# Side-chain changes in a nanobody against a RelE/ParE family toxin

The target is a type II toxin-antitoxin system RelE/ParE family toxin from Bacteroidales.

Target sequence: MINIVWTQSALQTLELVYLQTLRYTKNERIAANLHNKLIKEAEILSTFPNAGSILSTSDKVTLCYRALVVDANYKLIYYIDINEDVIIVAIWDVRQNPDKLIKTIE

Starting nanobody, numbered sequentially rather than by an antibody scheme: DVQLVESGGGLVQAGGSLRLSCAASGFTFDYYTMYWGRQAPGKGREWVSGISWSGTIRAYASSVKGRFTISRDNAKNTLYLQMNNLKPEDTALYYCAKNKYPYKTKDIYWGQGTQVTVSS

Folding the sequences together gives this model.
């Protein structure tokens, strides 16, 4: 099985999803369910690390990032490192400008 | 008692189709990512397809992508694999599988398997 590693940055973006969902819905259960759903959806990458689509990026980005749709509004952004582990770097809100994503992962 | 019982295997000619089923019991089915694996004679076990607990994510080995479709019916506690355009190299014992615990990817619970044989 391949290890799934959440970077500190990824954990921060996951916390932001929780807090924004709580603010919008005013419902802790909805925010917690989404938070747990996003973590749980990632587990498939331990068996199928190539499930996410390769992101088209500029020459400035040296890692091959992939995006996996894990919710109607969210993608997991990750790469596969030299040890073949899955390194999750962000939860991305698909409603944001995709150019902002490129600058965030630089 | 966890049970994963596969069915739907058989002998089929190349280019044909089969639909595998896996009846699950003894656990809360919609808490778990589910998988199909297979083992050809004289070879190691390999992953074929996976589907997340909600059905949101479906993943495939490159050798079957475009030909096989995984699905689940959480109301019936059943996992499916639709196999189209079958090839002799798809001949294998096909297993339904799950992680023993949510979020713990080390330990896998495997079913007994259903034989798929594809003739030329």
């Amino acid at each position: 099985m391949i290890n799934i590693v959440w970077t500190q940055s990824a954990l921060q973006t996951l916390e932001l999803v929780y807090l924004q969902t709580l603010r919008y819905t005013k419902n802790e259960r909805i925010a917690a369910n989404l938070h747990n759903k996003l973590i749980k959806e990632a587990e498939i990458l331990s068996t199928f690390p190539n499930a996410g689509s390769i992101l088209s990026t500029s020459d400035k980005v040296t890692l091959c990032y992939r995006a996996l749709v894990v919710d109607a509004n969210y993608k997991l952004i990750y790469y596969i490192d030299i040890n073949e582990d899955v390194i999750i770097v962000a939860i991305w809100d698909v409603r944001q400008n995709p150019d902002k994503l490129i600058k965030t992962i630089e | 008692d966890v049970q994963l019982v596969e069915s739907g295997g058989g002998l089929v000619q190349a280019g044909g189709s089969l639909r595998l089923s896996c009846a699950a019991s003894g656990f809360t089915f919609d808490y778990y990512t589910m998988y199909w694996g297979r083992q050809a004679p004289g070879k190691g076990r390999e992953w074929v397809s996976g589907i997340s607990w909600s059905g949101t994510i479906r993943a495939y080995a490159s050798s079957v992508k475009g030909r096989f479709t995984i699905s689940r019916d959480n109301a019936k506690n059943t996992l499916y694999l639709q196999m189209n355009n079958l090839k002799p190299e798809d001949t294998a014992l096909y297993y339904c599988a799950k992680n023993k615990y949510p979020y713990k990817t080390k330990d896998i619970y495997w079913g007994q398997g259903t034989q798929v044989t594809v003739s030329s």

All structures and shifts in binding described here are computational predictions, not experimental observations.

## The CDRs and the target's Glu41 and Glu43

The first variant changes Ser54→Ile in the binder's CDR2. Its predicted affinity is lower than that of the parent, meaning the best design so far, here the starting nanobody. Ser54 hydrogen-bonds to Glu41 on a target helix. Isoleucine has no hydroxyl to offer that carboxylate, which plausibly explains the loss, although the variant cannot be placed reliably on the target.

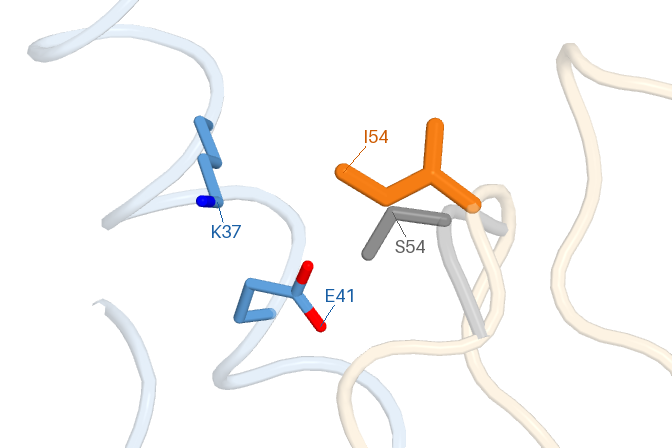
Ser54→Ile near target Lys37 and Glu41, with the old side chain in gray, the new one in orange and target residues in blue. Throughout, dashed lines are the polar contacts of just the one model drawn; the discussion ignores those that don't recur across predictions.

Thr33→Ile, in CDR1, also underperforms in silico. Thr33 hydrogen-bonds to target Glu43 and rests against both Glu43 and Ile44, whereas the contacts of Ile33 are uncertain. Isoleucine keeps threonine's branched shape but loses its polarity, suggesting that this position needs a hydrogen-bond donor.

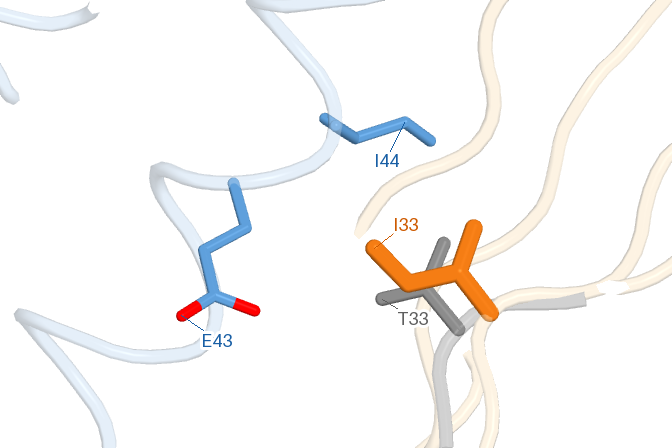
Thr33→Ile beside target Glu43 and Ile44.

Combining Ser52→Phe in CDR2 with Tyr103→Leu in CDR3 lowers predicted affinity. In the parent, Ser52 hydrogen-bonds to target Glu41, while Tyr103 lies against target Ile39 and Lys40 and bonds to Glu43 through its backbone. No dependable binding geometry emerges for the variant. Replacing the serine hydroxyl with a bulky ring may be costly, but the two effects cannot be separated.

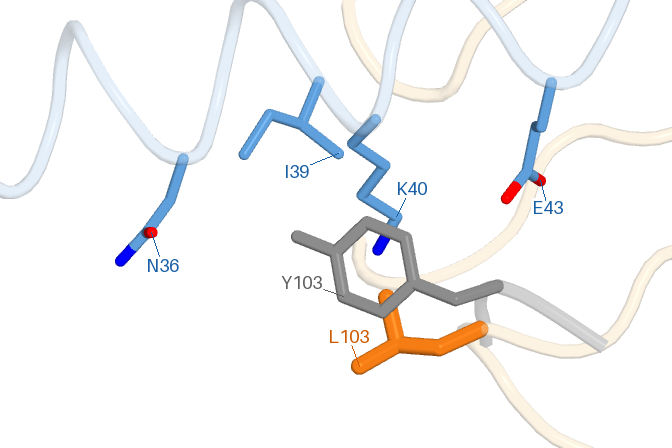
Tyr103→Leu, overlaid on the parent's pose, with target Asn36, Ile39, Lys40 and Glu43.

With Ile108→Leu in CDR3, the nanobody underperforms the parent in silico. Ile108 only grazes target Met1, and the leucine variant's placement is uncertain. So slight a contact does not explain the result.

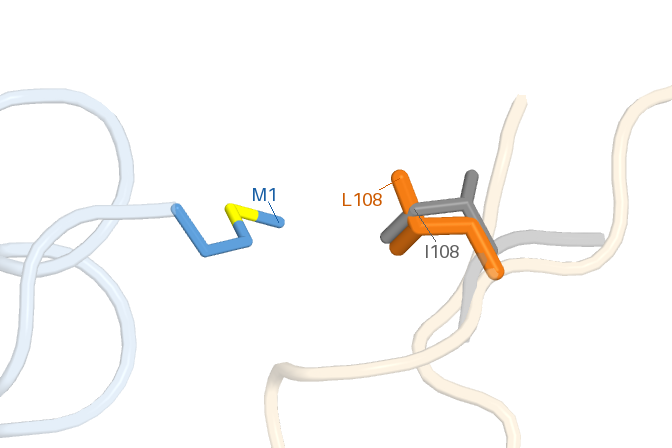
Ile108→Leu near target Met1.

## CDR2 and CDR1 along the target helix

Trp53→Phe, in CDR2, gives higher predicted affinity and becomes the new parent. Tryptophan lies across target Lys37, Lys40 and Glu41 and hydrogen-bonds to Glu41. Phenylalanine covers the same residues without that bond, and the binder's Thr56 gains a hydrogen bond to Glu41. Aromatic rings suit the hydrocarbon stems of lysine and glutamate, and the smaller ring may let the loop settle so that Thr56 takes over the polar role.

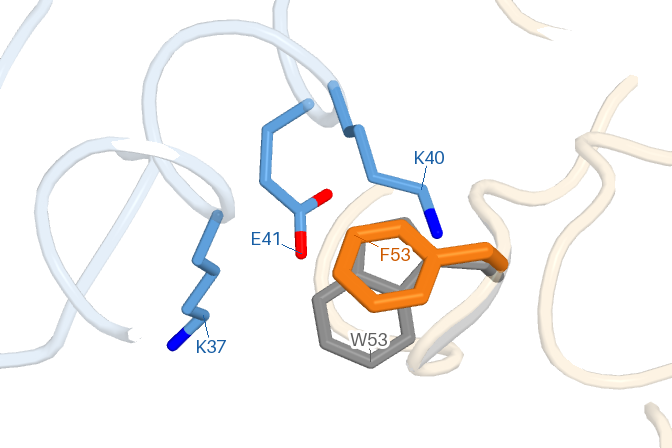
Trp53→Phe against target Lys37, Lys40 and Glu41.

On this Phe53 parent, Ser52→Tyr makes predicted affinity much lower. Serine's hydrogen bond to target Glu41 gives way to an uncertain binding arrangement. Tyrosine also has a hydroxyl, but carries it at the far end of a large ring, so the likely problem is a lack of room beside the helix.

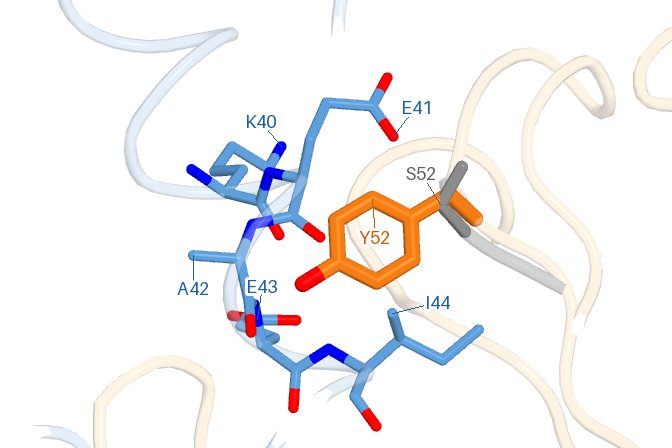
Ser52→Tyr, overlaid on the parent's pose, with target Lys40 through Ile44.

Gly50→Ser, also in CDR2, underperforms by a wide margin in silico. Gly50 makes only glancing contact with target Ile44 and Phe48, and the serine variant has no well-defined position on the target. Light contact need not mean spare space: glycine may be what lets these hydrophobic residues approach, or it may support the binder's local conformation.

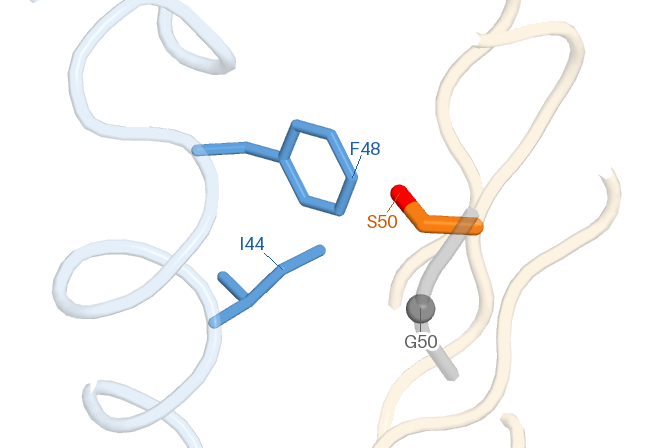
Gly50→Ser near target Ile44 and Phe48.

In CDR1, Tyr31→Leu leaves predicted affinity about the same, so the parent keeps Tyr31. Either residue takes part in a backbone hydrogen bond with target Lys40. A main-chain interaction can survive a side-chain swap, which probably accounts for the tolerance.

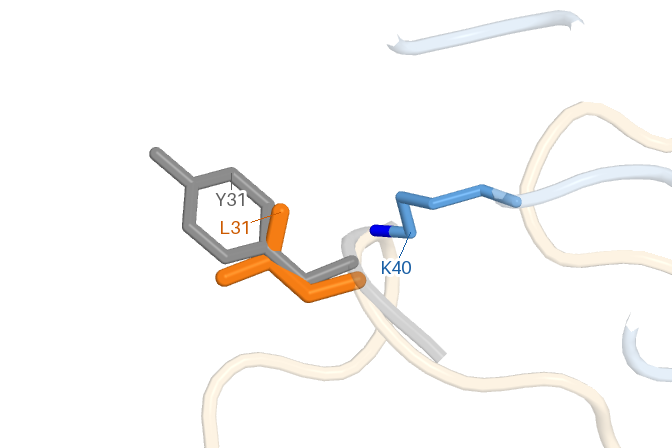
Tyr31→Leu beside target Lys40.

The CDR2 pair Ser52→Arg and Thr56→His has far lower predicted affinity. Both original residues hydrogen-bond to target Glu41, and Thr56 also nestles against Glu41 and Val70. The new contacts cannot be assigned with confidence. Arginine might seem a natural partner for glutamate, but opposite charge helps little if the side chain cannot fit. Histidine may contribute to the loss as well.

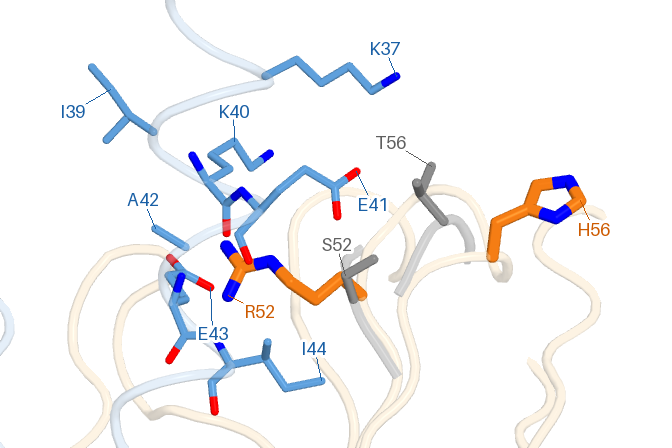
Ser52→Arg and Thr56→His, overlaid on the parent's pose, with target Lys37 and Ile39 through Ile44.

A variant carrying Thr33→Tyr and Ser52→Tyr strongly underperforms in silico. It replaces the small residues that hydrogen-bond to target Glu43 and Glu41, respectively, and yields no trustworthy complex. Since Ser52→Tyr alone causes a large predicted loss, this says little about tyrosine at position 33.

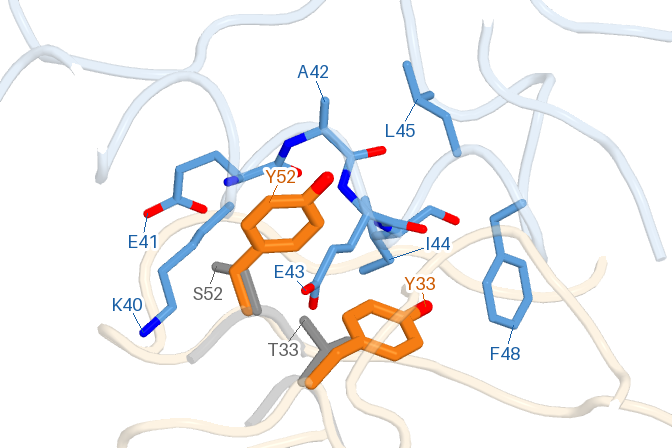
Thr33→Tyr and Ser52→Tyr, overlaid on the parent's pose, with target Lys40 through Leu45 and Phe48.

## Around the target's Ile44, Phe48 and Val70

With Gly50→Thr, predicted affinity is much lower. Glycine sits just within reach of target Ile44 and Phe48, while the threonine variant cannot be positioned with any certainty. Serine and threonine both add bulk and a hydroxyl near a nonpolar surface, so crowding, misplaced polarity or backbone strain could each be responsible.

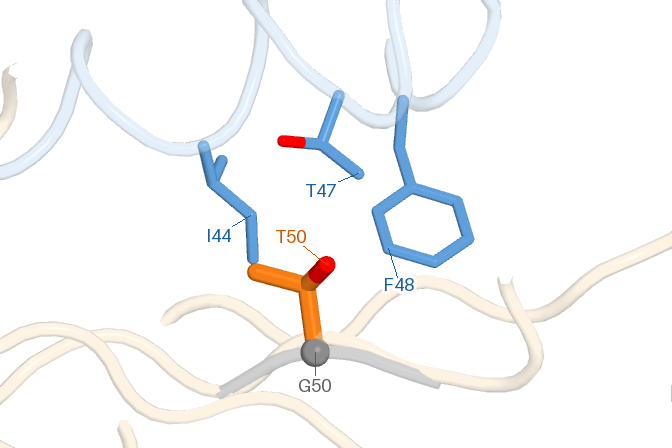
Gly50→Thr, overlaid on the parent's pose, with target Ile44, Thr47 and Phe48.

Ile57→Val, in CDR2, greatly outperforms the parent in silico and is carried forward alongside Phe53. Both side chains fit against the same target residues: Glu41 and Ile44 on the helix, and Leu68 and Val70 on a strand. The contacts therefore do not explain the large gain. Valine is one carbon smaller and may fill this mostly hydrophobic site with less strain.

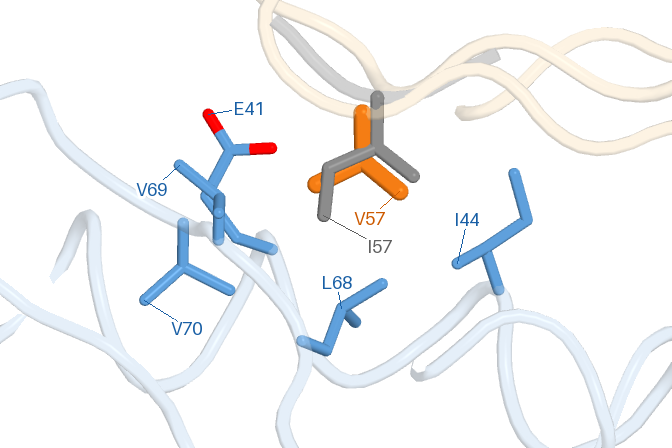
Ile57→Val among target Glu41, Ile44, Leu68, Val69 and Val70.

Tyr31→Asp in CDR1, together with Asn99→Pro in CDR3, performs about level with the new parent in silico, and neither change is kept. Asp31 retains the backbone hydrogen bond with target Lys40. Asn99 hydrogen-bonds to target Glu43, whereas Pro99 makes no lasting contact with the target, and the binder's Thr33 gains packing against Glu43. The Asn99 bond may be dispensable, or its loss may be offset by the other differences.

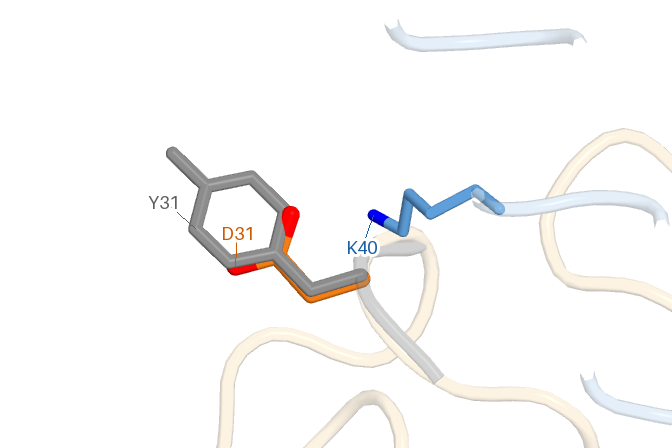
Tyr31→Asp beside target Lys40.

Changing Thr56→Asn lowers predicted affinity. Threonine hydrogen-bonds to target Glu41 and sits snugly against Glu41 and Val70, while asparagine merely brushes these residues and Lys37. Polarity alone appears insufficient. Threonine's compact pairing of a hydroxyl and a methyl probably suits this boundary between charged and hydrophobic surface.

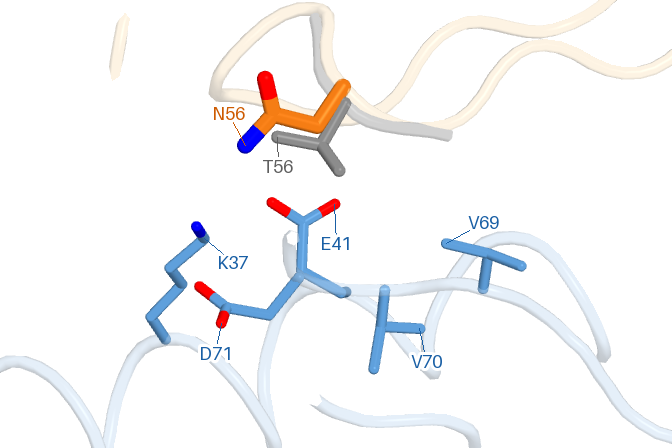
Thr56→Asn with target Lys37, Glu41, Val69, Val70 and Asp71.

Val57→His combined with Asn99→Tyr underperforms heavily in silico. In the parent, Val57 meets target Glu41, Ile44, Leu68 and Val70, and Asn99 bonds to Glu43. The variant's modelled complex is too uncertain to read. A larger, polar ring is plausibly a poor match where valine outperforms isoleucine, although Tyr99 may share the blame.

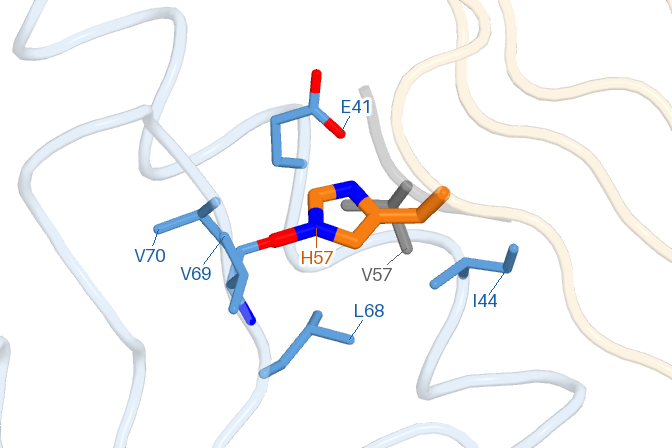
Val57→His among target Glu41, Ile44, Leu68, Val69 and Val70.

## CDR1 and CDR3 at the target's Lys40 and Glu43

Thr33→His in CDR1 with Tyr103→Gly in CDR3 gives higher predicted affinity, and both changes are kept. Like threonine, His33 hydrogen-bonds to target Glu43 and touches Ile44, but it also presses against Lys40 and Glu43 and bonds to the backbone of Lys40. The parent's Tyr103 leans on Lys40, whereas Gly103 only skims Glu43. Elsewhere, target Ile44 gains contact with the binder's Tyr35 and loses it with Ala59.

Histidine's two ring nitrogens allow it to bridge polar partners, and removing the tyrosine may free space for it near Lys40. Neither change is tested alone, so the gain belongs to the pair.

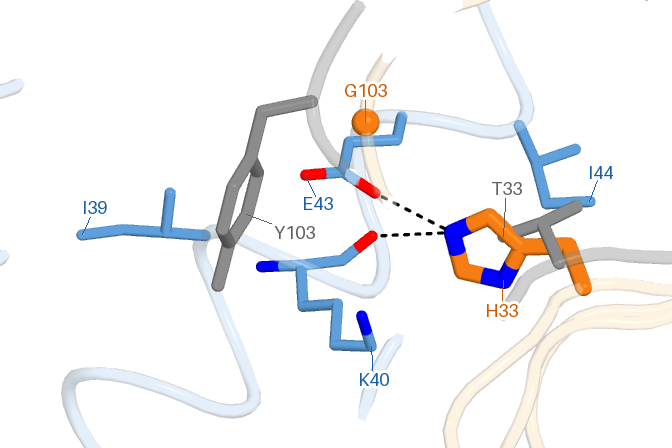
Thr33→His and Tyr103→Gly with target Ile39, Lys40, Glu43 and Ile44.

## The interface as a whole

The best design overall carries Thr33→His, Trp53→Phe, Ile57→Val and Tyr103→Gly. Its predicted affinity is far higher than the starting nanobody's, and its interface is modelled with confidence.

Final sequence: DVQLVESGGGLVQAGGSLRLSCAASGFTFDYYHMYWGRQAPGKGREWVSGISFSGTVRAYASSVKGRFTISRDNAKNTLYLQMNNLKPEDTALYYCAKNKYPGKTKDIYWGQGTQVTVSS

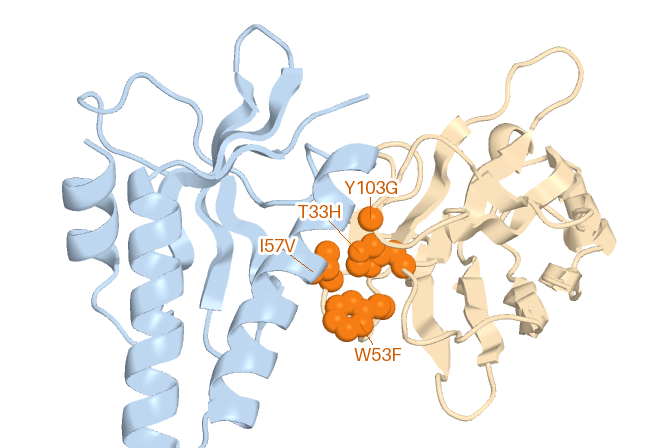
The final complex, with the target in pale blue, the binder in pale orange and side chains that differ from the start as orange spheres.

The predictions favor a binder that surrounds target Glu41 with small hydroxyl-bearing side chains, as Ser52, Ser54 and Thr56 do. They also favor a hydrogen-bonding residue at binder position 33 facing target Glu43, with histidine doing best when accompanied by Gly103.

For packing, the computed preference is for moderate size: phenylalanine over tryptophan at binder position 53, and valine over isoleucine at 57. The binder's Tyr35, framework Trp47 and Ala59 cover the patch around target Phe48, though no variant tests them. Position 31, which interacts through the backbone, appears tolerant.

The changes to avoid, according to these predictions, are bulky residues at binder position 52, even small side chains in place of Gly50, isoleucine at 33 or 54, asparagine at 56 and leucine at 108. Overall, the modelled target favors compact side chains, with hydrogen-bond donors facing its glutamates and nonpolar groups against the neighboring hydrophobic surface.